The starting design is a 65-residue minibinder with three helices and one strand. It sits against sphingolipid C4-hydroxylase sur2 from Mucoraceae, or possibly a single domain of that protein. The structures are computed, and each outcome reflects a predicted interface rather than a measured affinity.

Target sequence: MEDTVKQDLGALIKKYDEFIALKLKPSLKKELDERDLIFNSISEYQKLNTQIETIQDNKLGELKTMVDLGSQFFVQAHVPDTKYIYVNVGFGFHVQFTLDEAKKFIEKKVIHLQGLADKHTAEADKIRAHIKMALEAISEIIVNQQ

Starting binder sequence: MSEKEKVEENFEYFKKGLIEAAEKLENKKPPFVVFVPREGLKEAIEFLKEKFPDEEVIEELELAL

Backbone model:
């Protein structure tokens, strides 16, 4: 009887541990990885906004920039007219904007992306609460065996 | 080639790119690159709404309007 109870409690602890390791932690990692991709996108849009402001503040009608072609290789590109740029607005669609239109779009896009990131944070927080509850259940089992 | 003929040719290339993009979105095959002229954005959204009426792609494209 006492050995059977210890085996049953050990099996229950193992079930909690497996649930945490095989379901909860991978789900948490997925949510955080997806949020990190969104943070990277926000950072890239903010860098673009800074570049647009530099063009506007310095009244650059044209510009020269270095383009990374990969393989430790850069080339100088000459942009003869800065009236329009193409901006990736999502899903690979690159829309033509004036510089002012692009800044307005970036503002809206960052707000939208932050909202998506907040949803991932909320989901991650729910998963963390489930992990905490499972760990407390294990701890209660262990303490009650003493 | 006249300016009118260049505009018509560029529009046909844009339409072909948009059709290909819709097929890739339907089959979940990112990434792709489509360049959308400013004046073509509303038409692109209307076209994609026929295939993806309530998808996230439409909401994000509408931010550009």
């Amino acid at each position: 009887m006492e050995d059977t109870v210890k085996q049953d409690l050990g099996a229950l602890i193992k079930k909690y541990d497996e649930f945490i390791a095989l379901k909860l932690k991978p789900s948490l990692k997925k949510e955080l990885d997806e949020r990190d991709l969104i943070f990277n996108s926000i950072s890239e849009y903010q860098k673009l906004n800074t570049q647009i402001e530099t063009i506007q503040d310095n009244k650059l009608g044209e510009l020269k920039t270095m383009v990374d072609l990969g393989s430790q290789f850069f080339v100088q590109a000459h942009v003869p007219d800065t009236k329009y740029i193409y901006v990736n607005v999502g899903f690979g669609f690159h829309v033509q904007f004036t510089l002012d239109e692009a800044k307005k779009f970036i503002e809206k896009k960052v707000i939208h992306l932050q909202g998506l990131a907040d949803k991932h944070t909320a989901e991650a927080d729910k998963i963390r609460a489930h992990i905490k509850m499972a760990l407390e259940a294990i701890s209660e089992i262990i303490v009650n065996q003493q | 080639m006249s300016e009118k003929e260049k505009v018509e040719e560029n529009f046909e290339y844009f339409k072909k790119g948009l059709i290909e993009a819709a097929e890739k979105l339907e089959n979940k095959k990112p990434p792709f690159v489509v360049f959308v002229p400013r004046e073509g954005l509303k038409e692109a959204i209307e076209f994609l709404k026929e295939k993806f009426p309530d998808e996230e792609v439409i909401e994000e494209l509408e931010l550009a309007l």

The binder's strand pairs with a target strand, V34 and V36 making backbone hydrogen bonds to the target's G92, H94 and Q96. Side chains from all three binder helices gather around the target's aromatic F91 and F93. The binder's R38 forms a salt bridge with the target's E101, and its third helix lies against the target's F105, K108, K109 and H112. Every edit below is to the binder.

## Step 1

The F32->M, V36->I variant should bind the target about as well as the running best, here the starting design. In the loop before the strand, F32 rests on the target's F91, G92 and F93, whereas methionine only grazes the first two. I36 keeps the strand's hydrogen bonds and extends to the target's F93. Lost and gained packing may roughly cancel. Neither edit is kept.

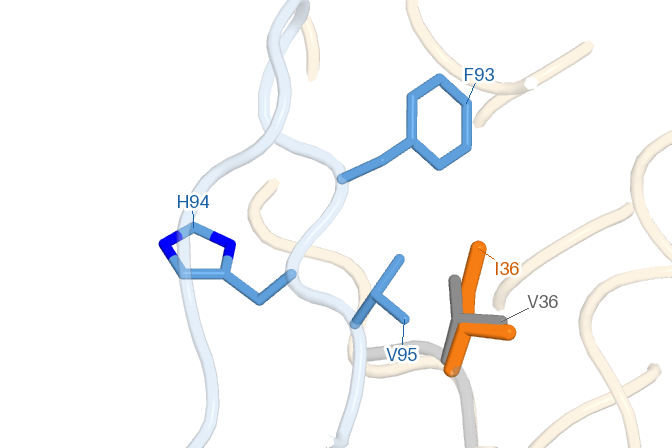
V36->I beside the target's F93, H94 and V95, with the old side chain gray, the new one orange and target residues blue. The close-ups each come from a single predicted structure, whose polar contacts are dashed; the discussion ignores those that don't recur across predictions.

## Step 2

The variant with L25->I, F35->H, P37->T and A64->V is a weaker predicted binder than the running best, and is dropped. It has no reliable pose, so only the old contacts guide us. L25 in the first helix meets the target's F91 and F93, and A64 in the third meets its F97 and F105. Branching near the backbone may suit neither helical site, while histidine offers less nonpolar surface than F35 to the target's Y86 and H94.

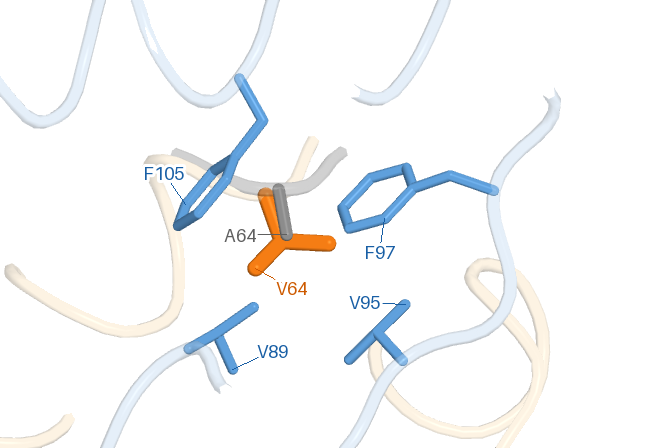
A64->V with the target's V89, V95, F97 and F105.

## Step 3

Applied to the running best, L48->K with L63->I is predicted to disfavor binding. The complex cannot be modelled with confidence, and both edits are discarded. L48 in the second helix touches the target's F93, where lysine would bring charge into a nonpolar cluster. Isoleucine may also fit less well than L63 against the target's F105, K109 and H112.

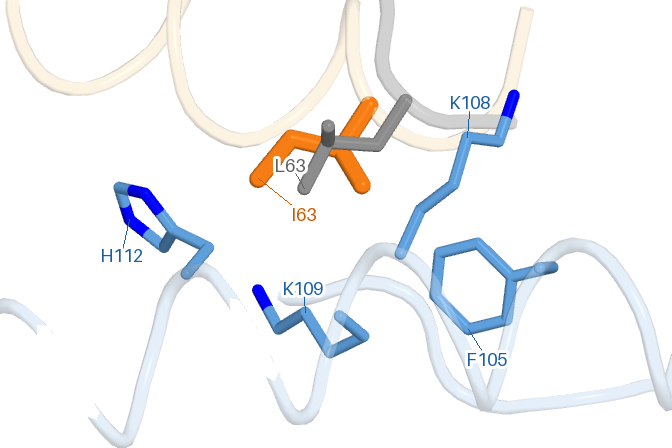
L63->I with the target's F105, K108, K109 and H112.

## Step 4

Relative to the running best, V34->L with L63->M is predicted to be beneficial for binding. L34 retains valine's backbone bonds and its contact with the target's F93. M63 keeps leucine's partners and adds packing on the target's K108, plausibly because a long, flexible side chain can lie along lysine's hydrocarbon stem. Binder contacts around the target's F91 also rearrange. Neither edit can take sole credit, and both enter the new running best.

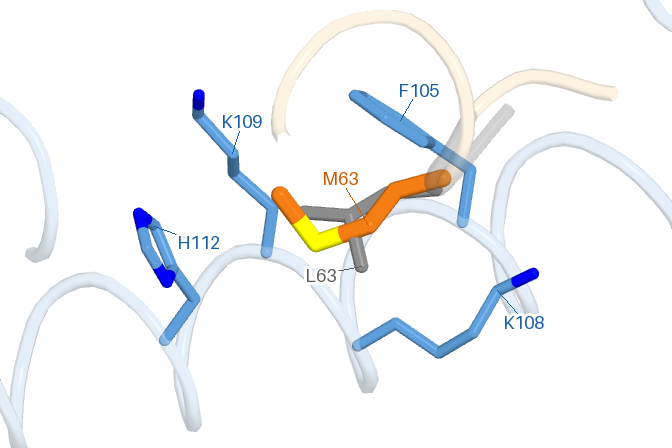
L63->M beside the target's F105, K108, K109 and H112.

## Step 5

Judged against the running best, the L34->R, A44->V variant's predicted hold on the target is much looser. Both original residues, on the strand and second helix respectively, touch the target's F93. Added charge or crowding could upset that cluster, although no dependable pose emerges to show it. The running best stands.

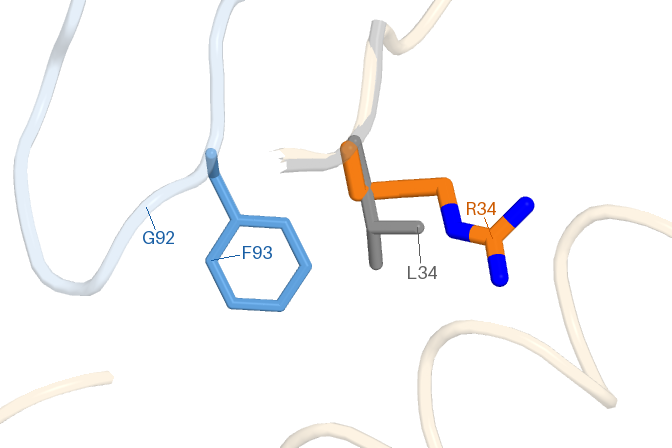
L34->R with the target's G92 and F93.

## Step 6

The computed outcome for P30->F, L34->V, F35->I and L41->A, compared with the running best, is a large loss. The variant's placement is uncertain, and it is set aside. The binder's loop residue P30 lies on the target's F91, where phenylalanine may be too bulky. The other edits shrink side chains that cover the target's Y86, F93, H94 and V95, probably thinning the packing.

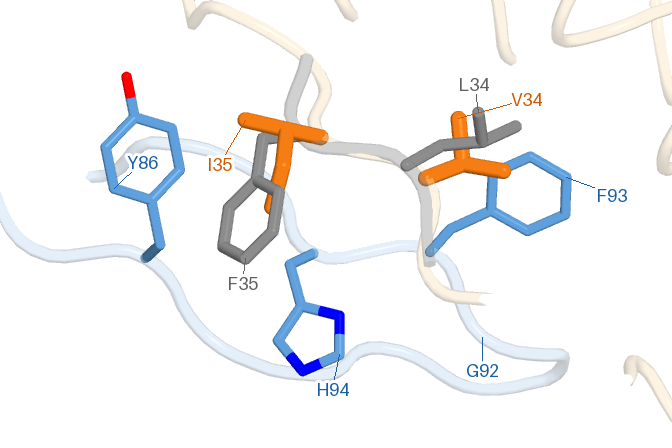
L34->V and F35->I with the target's Y86, G92, F93 and H94.

## Step 7

The F35->N, V36->W variant should bind far less tightly than the running best. Asparagine removes the ring lying on the target's Y86 and H94. Tryptophan adds great bulk where the binder's backbone bonds to the target's H94 and Q96, and could push the strands apart. Without a trustworthy pose these remain inferences. Neither edit carries forward.

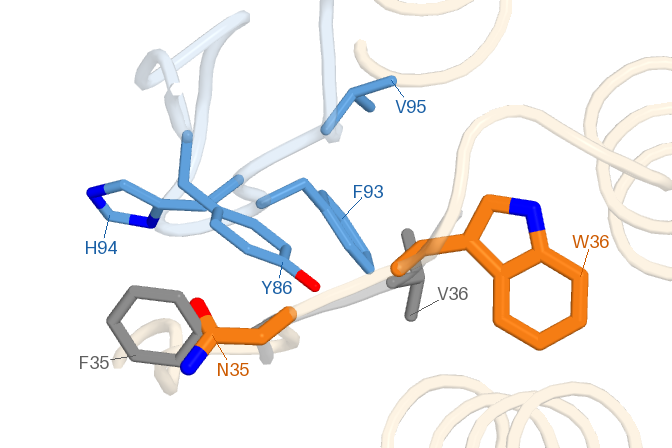
V36->W and F35->N with the target's Y86, F93, H94 and V95.

## Step 8

The variant with E26->K, F35->Y, E39->W and E60->D is a stronger predicted binder than the running best. Y35 preserves the aromatic packing on the target's Y86 and H94. In the third helix, E60 hydrogen-bonds to the target's H112, while the shorter D60 instead touches its V89 and forms a salt bridge with its K109. That charge pair may help, though the edits are not tested separately. Binder positions 26 and 39 make no lasting target contact before or after. All four edits join the running best.

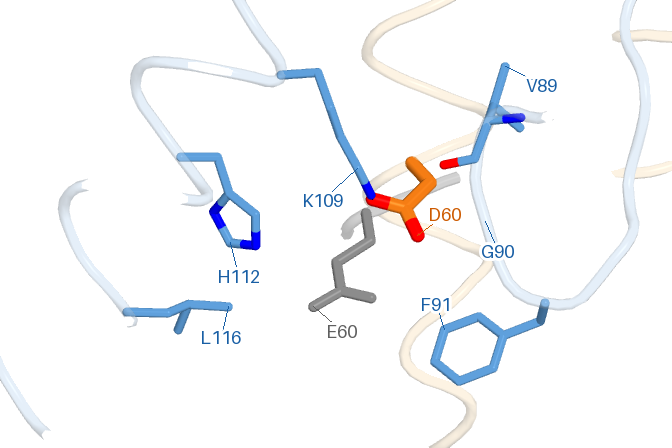
E60->D with nearby target residues, including V89, K109 and H112.

## Step 9

Applied to the running best, P37->L, R38->K, E59->R and D60->E together strongly disfavor predicted binding. No convincing pose results, and the set is rejected. Lysine keeps R38's charge but lacks its broad hydrogen-bonding group, which may matter beside the target's Q96 and E101. Glutamate lengthens the binder's partner for the target's K109. The binder's P37 and E59 only brush the target, though losing proline could alter the backbone just after the strand.

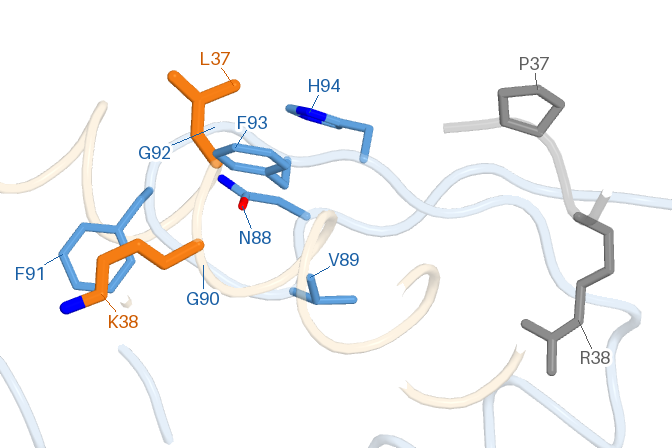
R38->K and P37->L, laid onto the earlier design's pose, with target residues N88 through H94.

## Step 10

Relative to the running best, K26->N with L34->V is likely detrimental to binding, and neither is kept. Binder position 26 stays clear of the target, and V34 has the same partners as leucine. Elsewhere, the binder's F32 leaves the target's F91, and R38 loses a hydrogen bond to the backbone of the target's Q96. Leucine may fill the space beside the target's F93 better, but the contacts at the edited positions do not explain the decline.

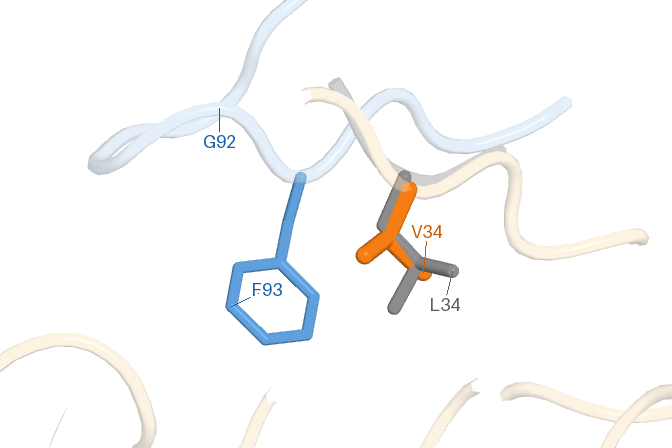
L34->V beside the target's G92 and F93.

## Step 11

Judged against the running best, the Y35->M, L48->R variant's modelled hold is far looser. It yields no credible pose and is abandoned. Methionine gives up the flat ring against the target's Y86 and H94, and arginine, like lysine in step 3, brings charge toward the target's F93. Either could be responsible.

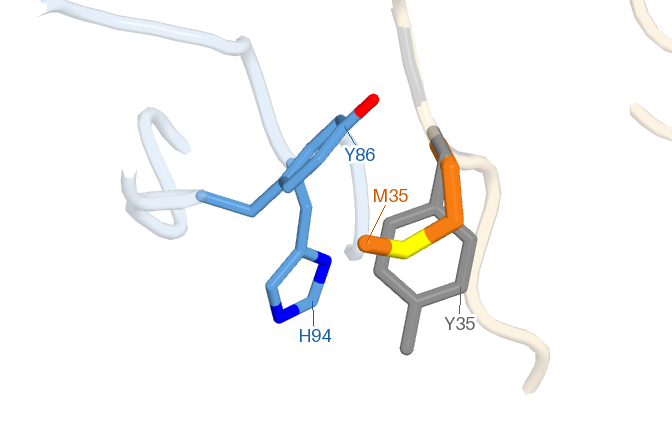
Y35->M with the target's Y86 and H94.

## Step 12

The predicted outcome for L25->P, P37->V, L48->H and L61->M, measured against the running best, is a heavy loss. The three leucines, one from each binder helix, all contact the target's F93. Proline probably distorts the first helix, and histidine makes the cluster more polar. With the pose unresolved, little can be said about the milder edits. The running best is unchanged.

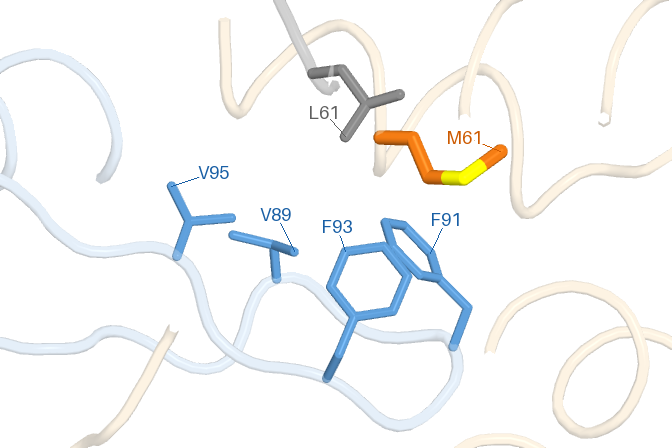
L61->M with the target's V89, F91, F93 and V95.

## Step 13

The variant with L18->N, L34->R, R38->H and E59->W should bind much less tightly than the running best, and is dropped. R34 keeps the strand's backbone bonds but places a charged side chain against the target's F93. H38 touches the target's Y84 and hydrogen-bonds to its E101, yet the salt bridge is gone. N18 skims the target's F93 as leucine does, and W59 finds no steady partner. The strands still pair, which suggests that side-chain chemistry accounts for the loss.

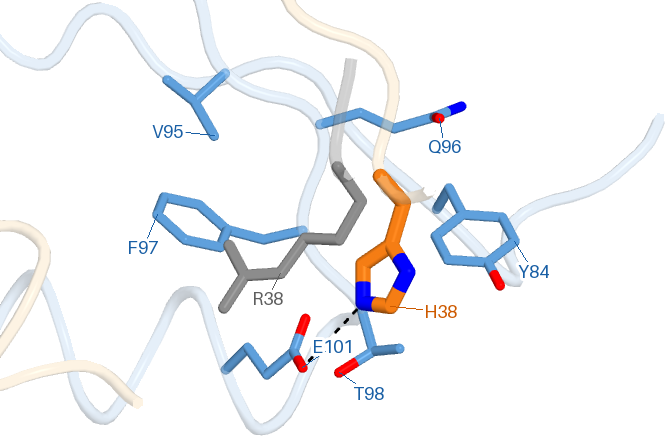
R38->H with target residues including Y84, Q96, F97 and E101.

## Step 14

The L48->F, E55->K variant is predicted to be a stronger binder than the running best. Like leucine, F48 contacts the target's F93, and its larger aromatic surface may fill the cluster more fully. Position 55 in the third helix has no steady target contact with either residue, although an indirect effect of reversing its charge is possible. The binder's M63 also regains a backbone hydrogen bond to the target's K108. Both edits carry forward.

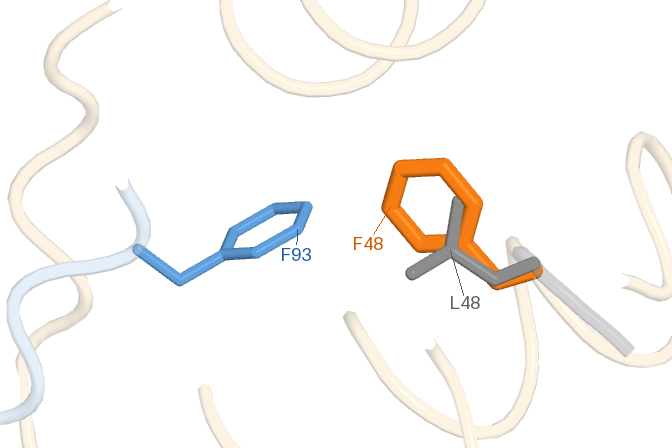
L48->F beside the target's F93.

## Step 15

Applied to the running best, L25->Q, L34->V, Y35->I and L61->A are predicted to disfavor binding sharply. Three side chains around the target's F93 become smaller or more polar, and the ring facing its Y86 and H94 disappears. The combined loss of nonpolar packing is a plausible cause, but the binder cannot be placed reliably. None is retained.

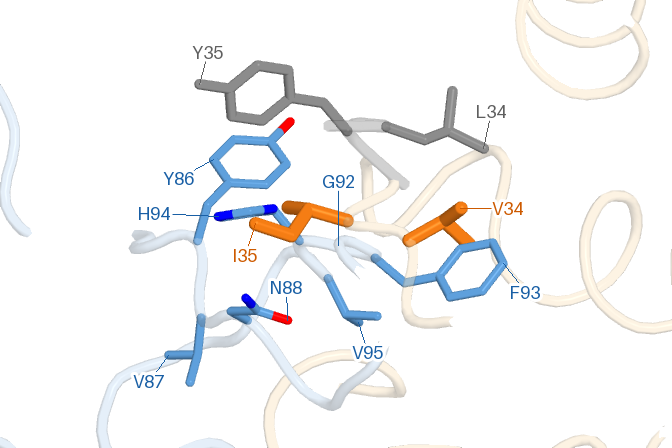
Y35->I and L34->V, laid onto the earlier design's pose, with target residues including Y86, G92, F93 and H94.

## Step 16

Relative to the running best, L41->A with V57->I is likely very detrimental to binding. In the second helix, L41 sits firmly on the target's V95, which alanine scarcely reaches. In the third, I57 keeps valine's contact with the target's F91 but loses its F93. The binder's A21 and L25 also leave that ring, suggesting a loosened cluster that new contacts elsewhere do not offset. Both edits are discarded.

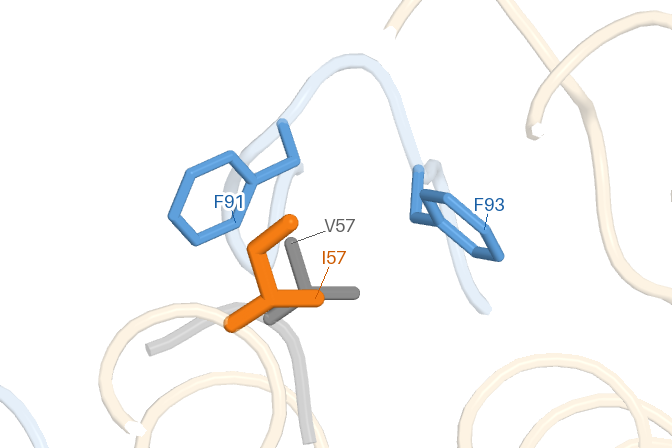
V57->I with the target's F91 and F93.

## The final design

The best design overall comes from step 14 and is predicted to bind far better than the start, with a confidently modelled interface. It carries E26->K, V34->L, F35->Y, E39->W, L48->F, E55->K, E60->D and L63->M.

Final binder sequence: MSEKEKVEENFEYFKKGLIEAAEKLKNKKPPFVLYVPRWGLKEAIEFFKEKFPDKEVIEDLEMAL

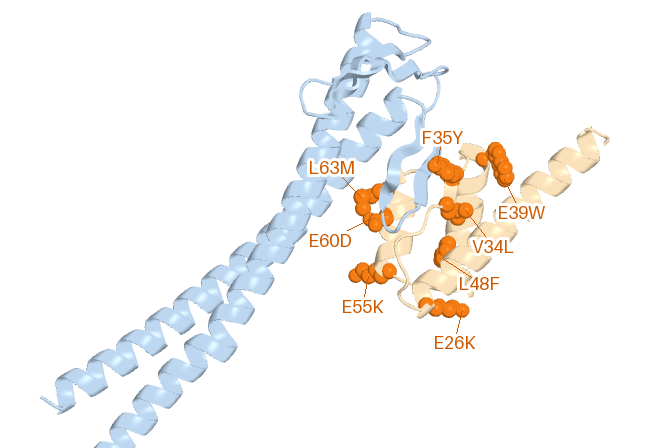
The whole final complex, with the target pale blue, the binder pale orange and side chains that differ from the start as orange spheres.

## What the target wants

The predictions favor a binder strand whose positions 34 and 36 pair with the target's G92, H94 and Q96, with an aromatic ring at binder position 35 facing the target's Y86 and H94. They favor a nonpolar pocket around the target's F91 and F93, built from the binder's A21, L25, F32, L34, F48, V57 and L61, with L41 covering the target's V95. At the edges, the preferred design pairs its R38 with the target's E101 and its D60 with the target's K109, and lays the flexible M63 along the target's helix from F105 to H112.

Because the edits come in groups, these preferences are inferred rather than isolated. The predictions argue against charged or polar side chains around the target's F93, and against losing the ring at binder position 35, shrinking L41, replacing R38, or putting proline in the first helix or tryptophan at position 36.